# Reshaping a nanobody against a B30.2/SPRY protein

The target was a B30.2/SPRY domain-containing protein from Clupeocephala, possibly just one domain of it: MSLLLPTVTSPLTLDTNSAHPLLSISDDLRSVTRVKSRLPRATHPERFDHWPQVLTIQTFSSGTYYWELEVEGFWDIAVCYRSIGRKGKEGNAFGNNKVSWSLTQQHDRKLSAWHNRRKTRLTYQMVGNRVAVAVDYSFGTITFSEVGPSNNLIHLHTFSTSFTQPVCLGLGLYKAELKSRISIVKV

The starting binder was a nanobody: EVQLVESGGGLVQPGGSLRLSCTTSTSLSNFFPMGWYRQAPGKQRELVASINILGKTIYADSMKGRFTISRDNARNTVFLEMNNLTTEDTAVYYCNAKAFVAGRGVQEYWGQGTQVTVSS

A model of the two together, with the target as the first chain:
């Protein structure tokens, strides 16, 4: 006999102080859209100044977490440490360092997983526009899945590591495509 | 509905061994992770061992080296091999599983428990 316990979800909000000026953040702090022209954003120590990236405010260092994101266009979703470099080009894009693990979809819908400058090209292409991110901090796993039309999870990629710092989500929109967007979905 | 069914508990003498099994009603690939917890009389439930979908394992410090967790995906079963048992291992052992469910997040499941008694 098994008992079904209540679902625990952790709220996520985007850290506007981290957001690159080419990223427009919605008023509810849950959506990011790539824009063509830089927005007027004050200089901030936490702000990405080269890569069009933004982090969530919340971090996690224990437990198991699950989020869904609605995506469009050319996008990058990462789990990362907030210690990721913010200034300049070198090693600061998600997945191009030891402090972030990302799933990227290009405009041709090809998926790749990135960590430590290593690319794993996926043969599967998503048919929909919803990604699930699951983190098990104790085991050090990050699992990316597509949410299918029957609310089933279609596995995309799993990273296995040993986390050494609290983790958050990072969202990137590297190309100036008017439709590129990522939204954190309330589950 | 997910069901976890434990078996393999019983009475054993100190120094003995037991193998616990936990069989699930659905594929083990739906769980991240599965594991065993135990609760002795008058004590709080504590982790014994846990195993994830990739086969990576975590053991409580006092069980390391004596207990082995493993999984058989074809049989939808997770095992706990317990060796060199002492009276301090007497407890009800519970199977636990966590699943990620689209639209609902993390769901946790428990078995009914199986009694392990170590006595001379």

The site combined target strand residues, including T64, Y66, A134 and L153, with a loop bearing F139. The nanobody's CDR3 lay against the strands, while CDR2 and one CDR1 residue gathered around target F139. Numbering is sequential along each chain, with no antibody scheme applied.

All structures and binding outcomes here were computed, and none was measured. Each step changed the parent sequence, meaning the best nanobody so far.

## Step 1: A102→N/G103→M

In CDR3, A102 rested against target N151 and L153, and the G103 backbone hydrogen-bonded to target E68. Replacing both made the modelled interaction much weaker. No reliable pose emerged, so contacts could not explain the loss.

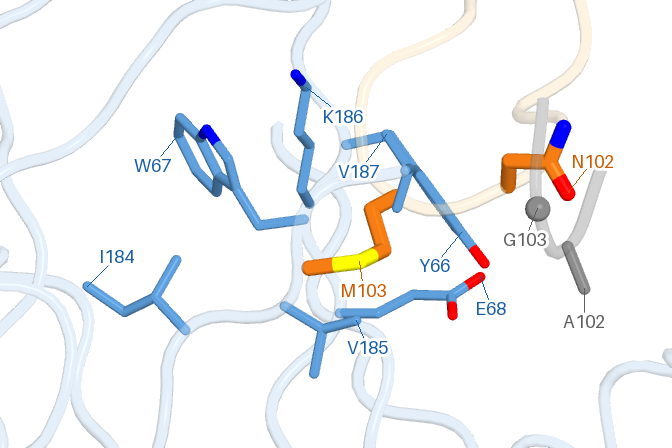
A102→N/G103→M overlaid on the parent pose near target Y66 and E68, with old side chains gray, new ones orange and target residues blue. Dashes in these pictures mark polar contacts in a single prediction; only those that persist from model to model count as bonds in the text.

## Step 2: I53→N/G103→R

I53 in CDR2 had no stable target contact, while G103 had its backbone bond to target E68. Predicted affinity increased, and this variant became the parent sequence.

R103 kept that bond and added packing and a hydrogen bond with target N151, despite the nearby positive charge of target R130. Framework residues W110 and Q112 gained bonds to the target's N-terminal backbone. N53 remained unengaged, making arginine the likelier contributor, although neither substitution was tested alone.

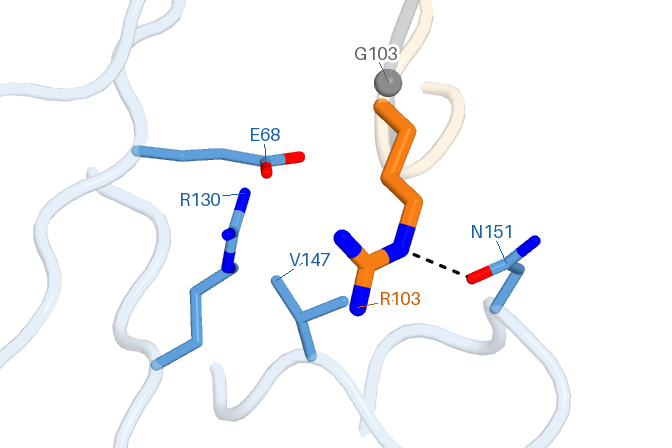
G103→R beside target E68, R130, V147 and N151.

## Step 3: A102→Q

Glutamine replaced the small CDR3 alanine lying against target N151 and L153. This was predicted to be strongly deleterious.

Q102 reached more of the target, hydrogen-bonding to its N151 and the backbone of its G148 and N152. However, the neighboring R103 lost its hold on target N151. The longer side chain probably competed for limited space, and new polar bonds do not always repay the cost of shedding water.

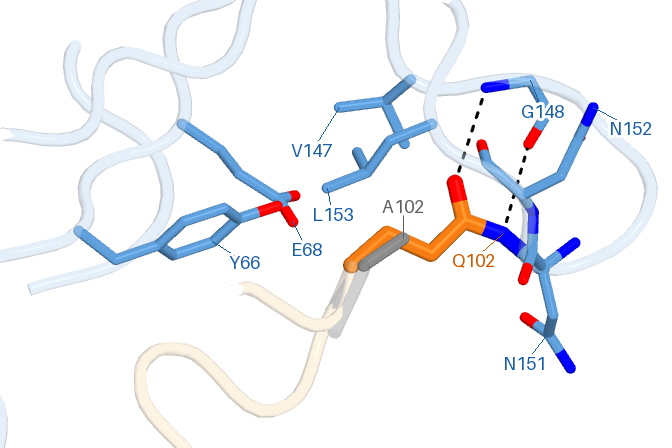
A102→Q among target V147, G148, N151, N152 and L153.

## Step 4: I58→H/V106→N

I58 in CDR2 touched target S138 and F139. V106 in CDR3 contacted target T7, T64 and Y65. With both replaced, predicted affinity decreased sharply.

H58 retained only target F139, and N106 traded packing against target T64 and Y65 for hydrogen bonds to that threonine. Both sites may prefer nonpolar contact.

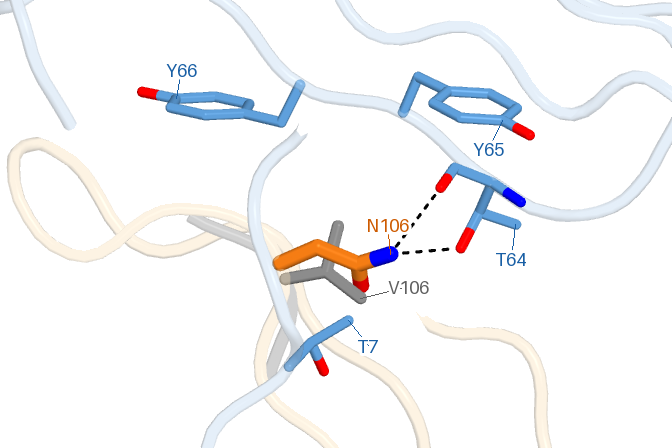
V106→N near target T7, T64 and Y65.

## Step 5: I58→V/E108→T

This step shortened I58, which spanned target S138 and F139, and replaced CDR3's E108, whose backbone paired with that of target L5. The modelled interaction got weaker.

V58 no longer reached target S138, T108 had no lasting contact, and V106 let go of target T7. Either reduced CDR2 packing or a looser hold on the target's N-terminal segment could account for the result.

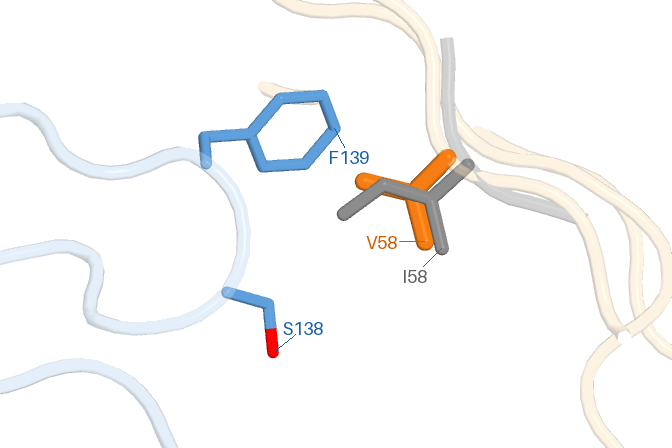
I58→V beside target S138 and F139.

## Step 6: F100→W/Q107→W

Within CDR3, F100 sat on target T64, Y66 and A134, and Q107 on target L4. Two tryptophans were predicted to be neutral, leaving the parent sequence unchanged.

W100 exchanged target T64 for T143, and W107 added target P6, while R103 lost its packing against target N151. Gains and losses may have cancelled.

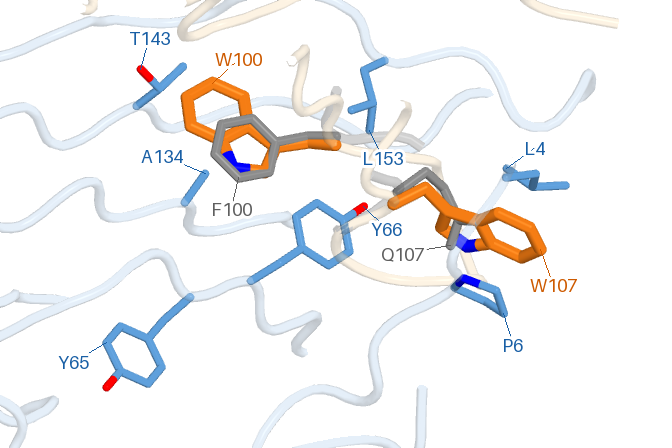
F100→W/Q107→W with target L4, P6, Y66, A134 and T143.

## Step 7: F100→Y/Q107→F

Different aromatics replaced the same pair: F100, on target T64, Y66 and A134, and Q107, on target L4. The change was predicted to be beneficial, and both substitutions were carried forward.

Y100 preserved the phenylalanine's contacts, F107 covered target L4 and P6, and binder K98 gained a hydrogen bond to target T64. R103 again lost packing against target N151. Rings smaller than tryptophan may have added nonpolar contact while keeping position 100 seated, but their separate contributions were unresolved.

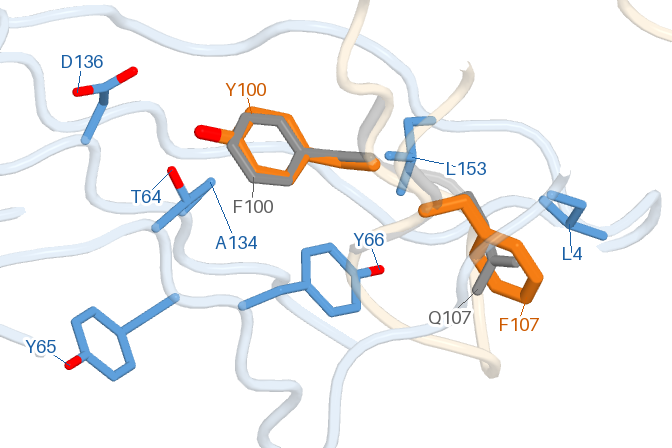
F100→Y/Q107→F with target L4, T64, Y66 and A134.

## Step 8: Y100→G/G105→A

Y100 covered target T64, Y66 and A134, whereas G105, also in CDR3, only grazed target Y66 and V187. Predicted affinity fell steeply, and the variant could not be placed with confidence. Removing the aromatic ring was a plausible cause, though alanine might also have restricted the loop.

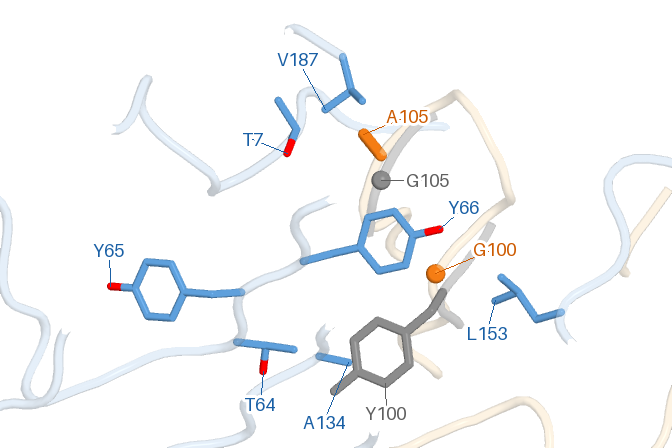
Y100→G/G105→A near target T64, Y66, A134 and V187.

## Step 9: I58→Y/V101→Y

Tyrosines replaced I58, which lay against target S138 and F139, and CDR3's V101, which brushed target Y66. The pair was predicted to be very harmful. Either bulky ring might have crowded the interface, but there was no dependable pose to check.

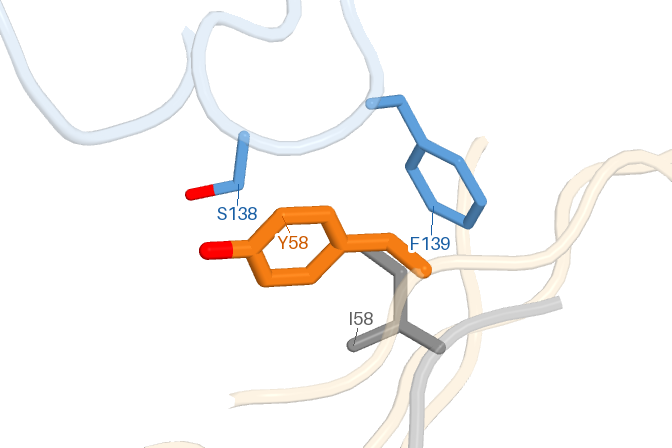
I58→Y beside target S138 and F139.

## Step 10: L54→F/Y100→K

L54 in CDR2 skimmed target T141, T158 and S160, while Y100 occupied the patch around target Y66. The modelled interaction became far weaker, with no trustworthy pose. Putting a charge where an aromatic ring had packed was a likely cost, though F54 could have contributed.

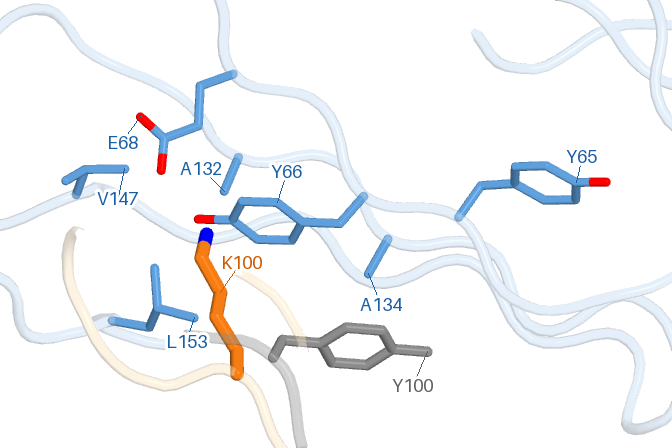
Y100→K overlaid on the parent pose near target Y66, A134 and L153.

## Step 11: K98→R/V106→Y

In CDR3, K98 hydrogen-bonded to target T64. V106 touched the same threonine and bonded through its backbone to target T7. These substitutions decreased predicted affinity.

R98 made no consistent contact. Y106 stayed on target T64 but lost the backbone bonds, and E108 lost its pairing with target L5. The larger ring may have displaced the target's N-terminal segment.

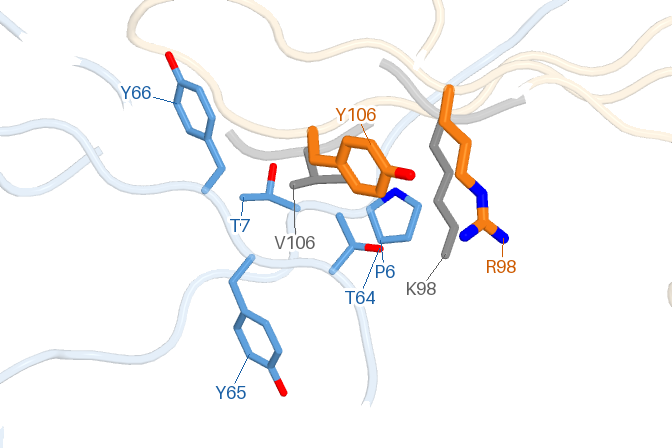
K98→R/V106→Y near target P6, T7 and T64.

## Step 12: K98→E/Y109→K

This step reversed the charge of K98, a partner of target T64, and replaced CDR3's Y109, which leaned on target L4. The combination was predicted to be deleterious.

E98 still bonded to target T64 but sat near the negatively charged target D136. K109 kept contact with target L4 and bonded to the backbone of target S2. Charge repulsion or loss of the ring may have outweighed the added contacts.

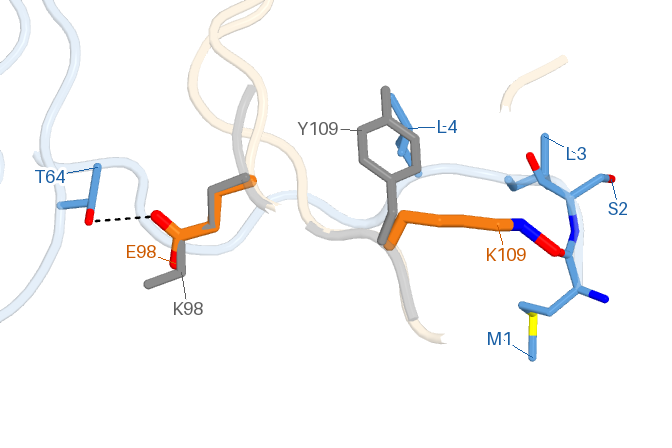
K98→E/Y109→K with target S2, L4 and T64.

## Step 13: P33→A

P33 in CDR1 pressed against target F139. With alanine there, the modelled interaction got stronger, and the substitution joined the parent sequence.

A33 made only glancing contact with target D136 and F139, but binder F32 now settled against target T64 and D136. K98 lost its bond to target T64. Removing proline's backbone constraint probably let the neighboring ring find a better position.

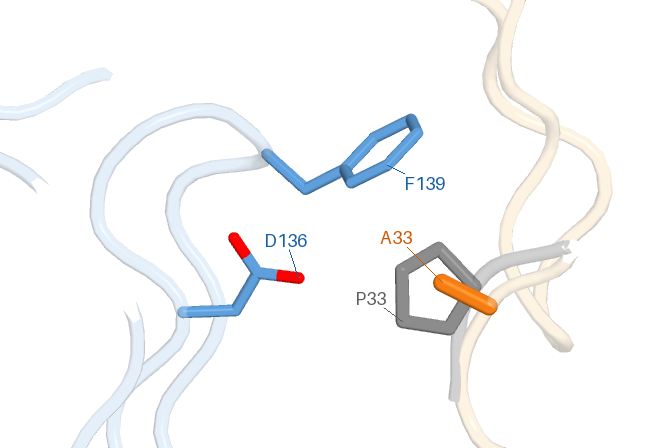
P33→A beside target D136 and F139.

## Step 14: R104→Q

R104 in CDR3 only just reached target V187. Glutamine was predicted to be harmless, but it offered no gain and was not retained.

Q104 was equally peripheral, suggesting that the charge mattered little. F32 lost its contact with target D136, so that contact alone seemed dispensable.

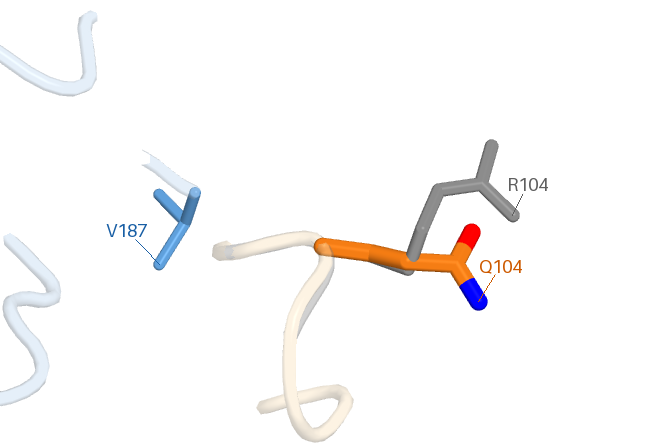
R104→Q next to target V187.

## Step 15: A33→G/Y100→R

A33 lightly touched target D136 and F139, and Y100 lay across target T64, Y66 and A134. A large decrease in predicted affinity followed their replacement.

G33 had no stable contact, and R100 kept target Y66 and A134 but lost target T64. Arginine was probably a poor substitute for an aromatic ring, consistent with steps 8 and 10, although glycine may also have loosened CDR1.

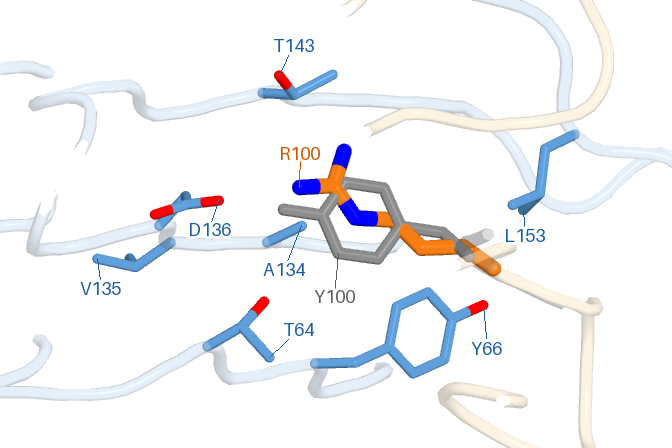
Y100→R among target T64, Y66 and A134.

## Step 16: N52→S/G105→D

N52 in CDR2 flanked target F139, while G105 passed lightly over target Y66 and V187. This pair weakened the modelled interaction greatly.

S52 still touched target F139, and D105 met target P6. Elsewhere, packing was lost between R103 and target R130, and between Y109 and target L4. CDR3 may need glycine's flexibility at 105, though neither this step nor step 8 isolated that position.

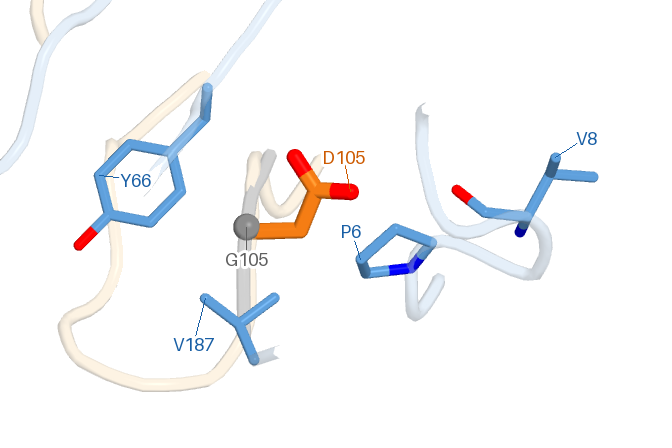
G105→D near target P6, Y66 and V187.

## Step 17: F32→R

The CDR1 ring of F32 rested on target T64 and D136. Swapping it for arginine was predicted to be harmful.

R32 found no steady partner, even in the acidic target D136, and the return of K98's bond to target T64 did not compensate. Ring packing therefore appeared more useful here than a positive charge.

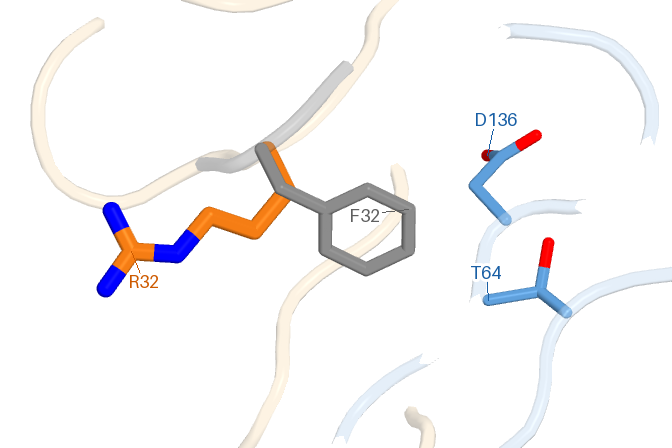
F32→R beside target T64 and D136.

## Step 18: S50→T/K56→P

In CDR2, S50 and K56 both touched target F139, and K56 also hydrogen-bonded to its backbone. Predicted affinity decreased substantially.

Both new residues kept the packing, but the hydrogen bond disappeared. Proline cannot donate such a bond and may have distorted the loop, though threonine's extra bulk could also have mattered.

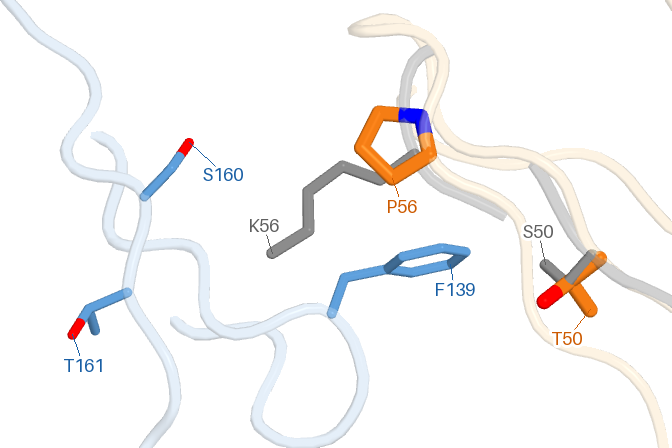
S50→T/K56→P near target F139, S160 and T161.

## The final design

The best design came from step 13 and carried P33→A/I53→N/F100→Y/G103→R/Q107→F. Its interface was confidently modelled, and its predicted interaction was far stronger than the starting nanobody's.

Final sequence: EVQLVESGGGLVQPGGSLRLSCTTSTSLSNFFAMGWYRQAPGKQRELVASINNLGKTIYADSMKGRFTISRDNARNTVFLEMNNLTTEDTAVYYCNAKAYVARRGVFEYWGQGTQVTVSS

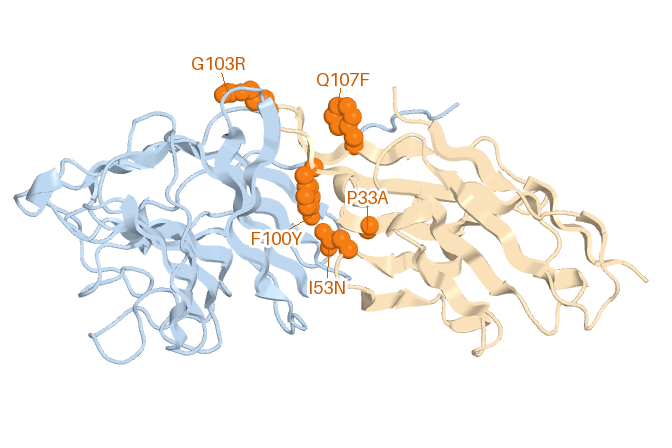
The final complex, with the target pale blue, the binder pale orange and the substituted side chains as orange spheres.

## What this target wants from a binder

The predictions favored an aromatic residue at binder position 100, over target T64, Y66 and A134, with F32 packing nearby and alanine rather than proline at 33. Near target N151, they favored a small A102 beside a long, hydrogen-bonding R103. Binder V106 supplied compact nonpolar contact with target T64, while the F107 and Y109 rings met target L4. Around target F139, the preferred CDR2 kept S50, N52, the hydrogen-bond donor K56 and the nonpolar I58.

The predictions argued against enlarging A102 or replacing F32 with a charged residue. More tentatively, because the substitutions came in pairs, they disfavored losing the ring at 100, placing an acid at 98, or replacing K56, I58, G105 or V106. Extra hydrogen bonds were no guarantee of improvement, especially when existing packing was lost.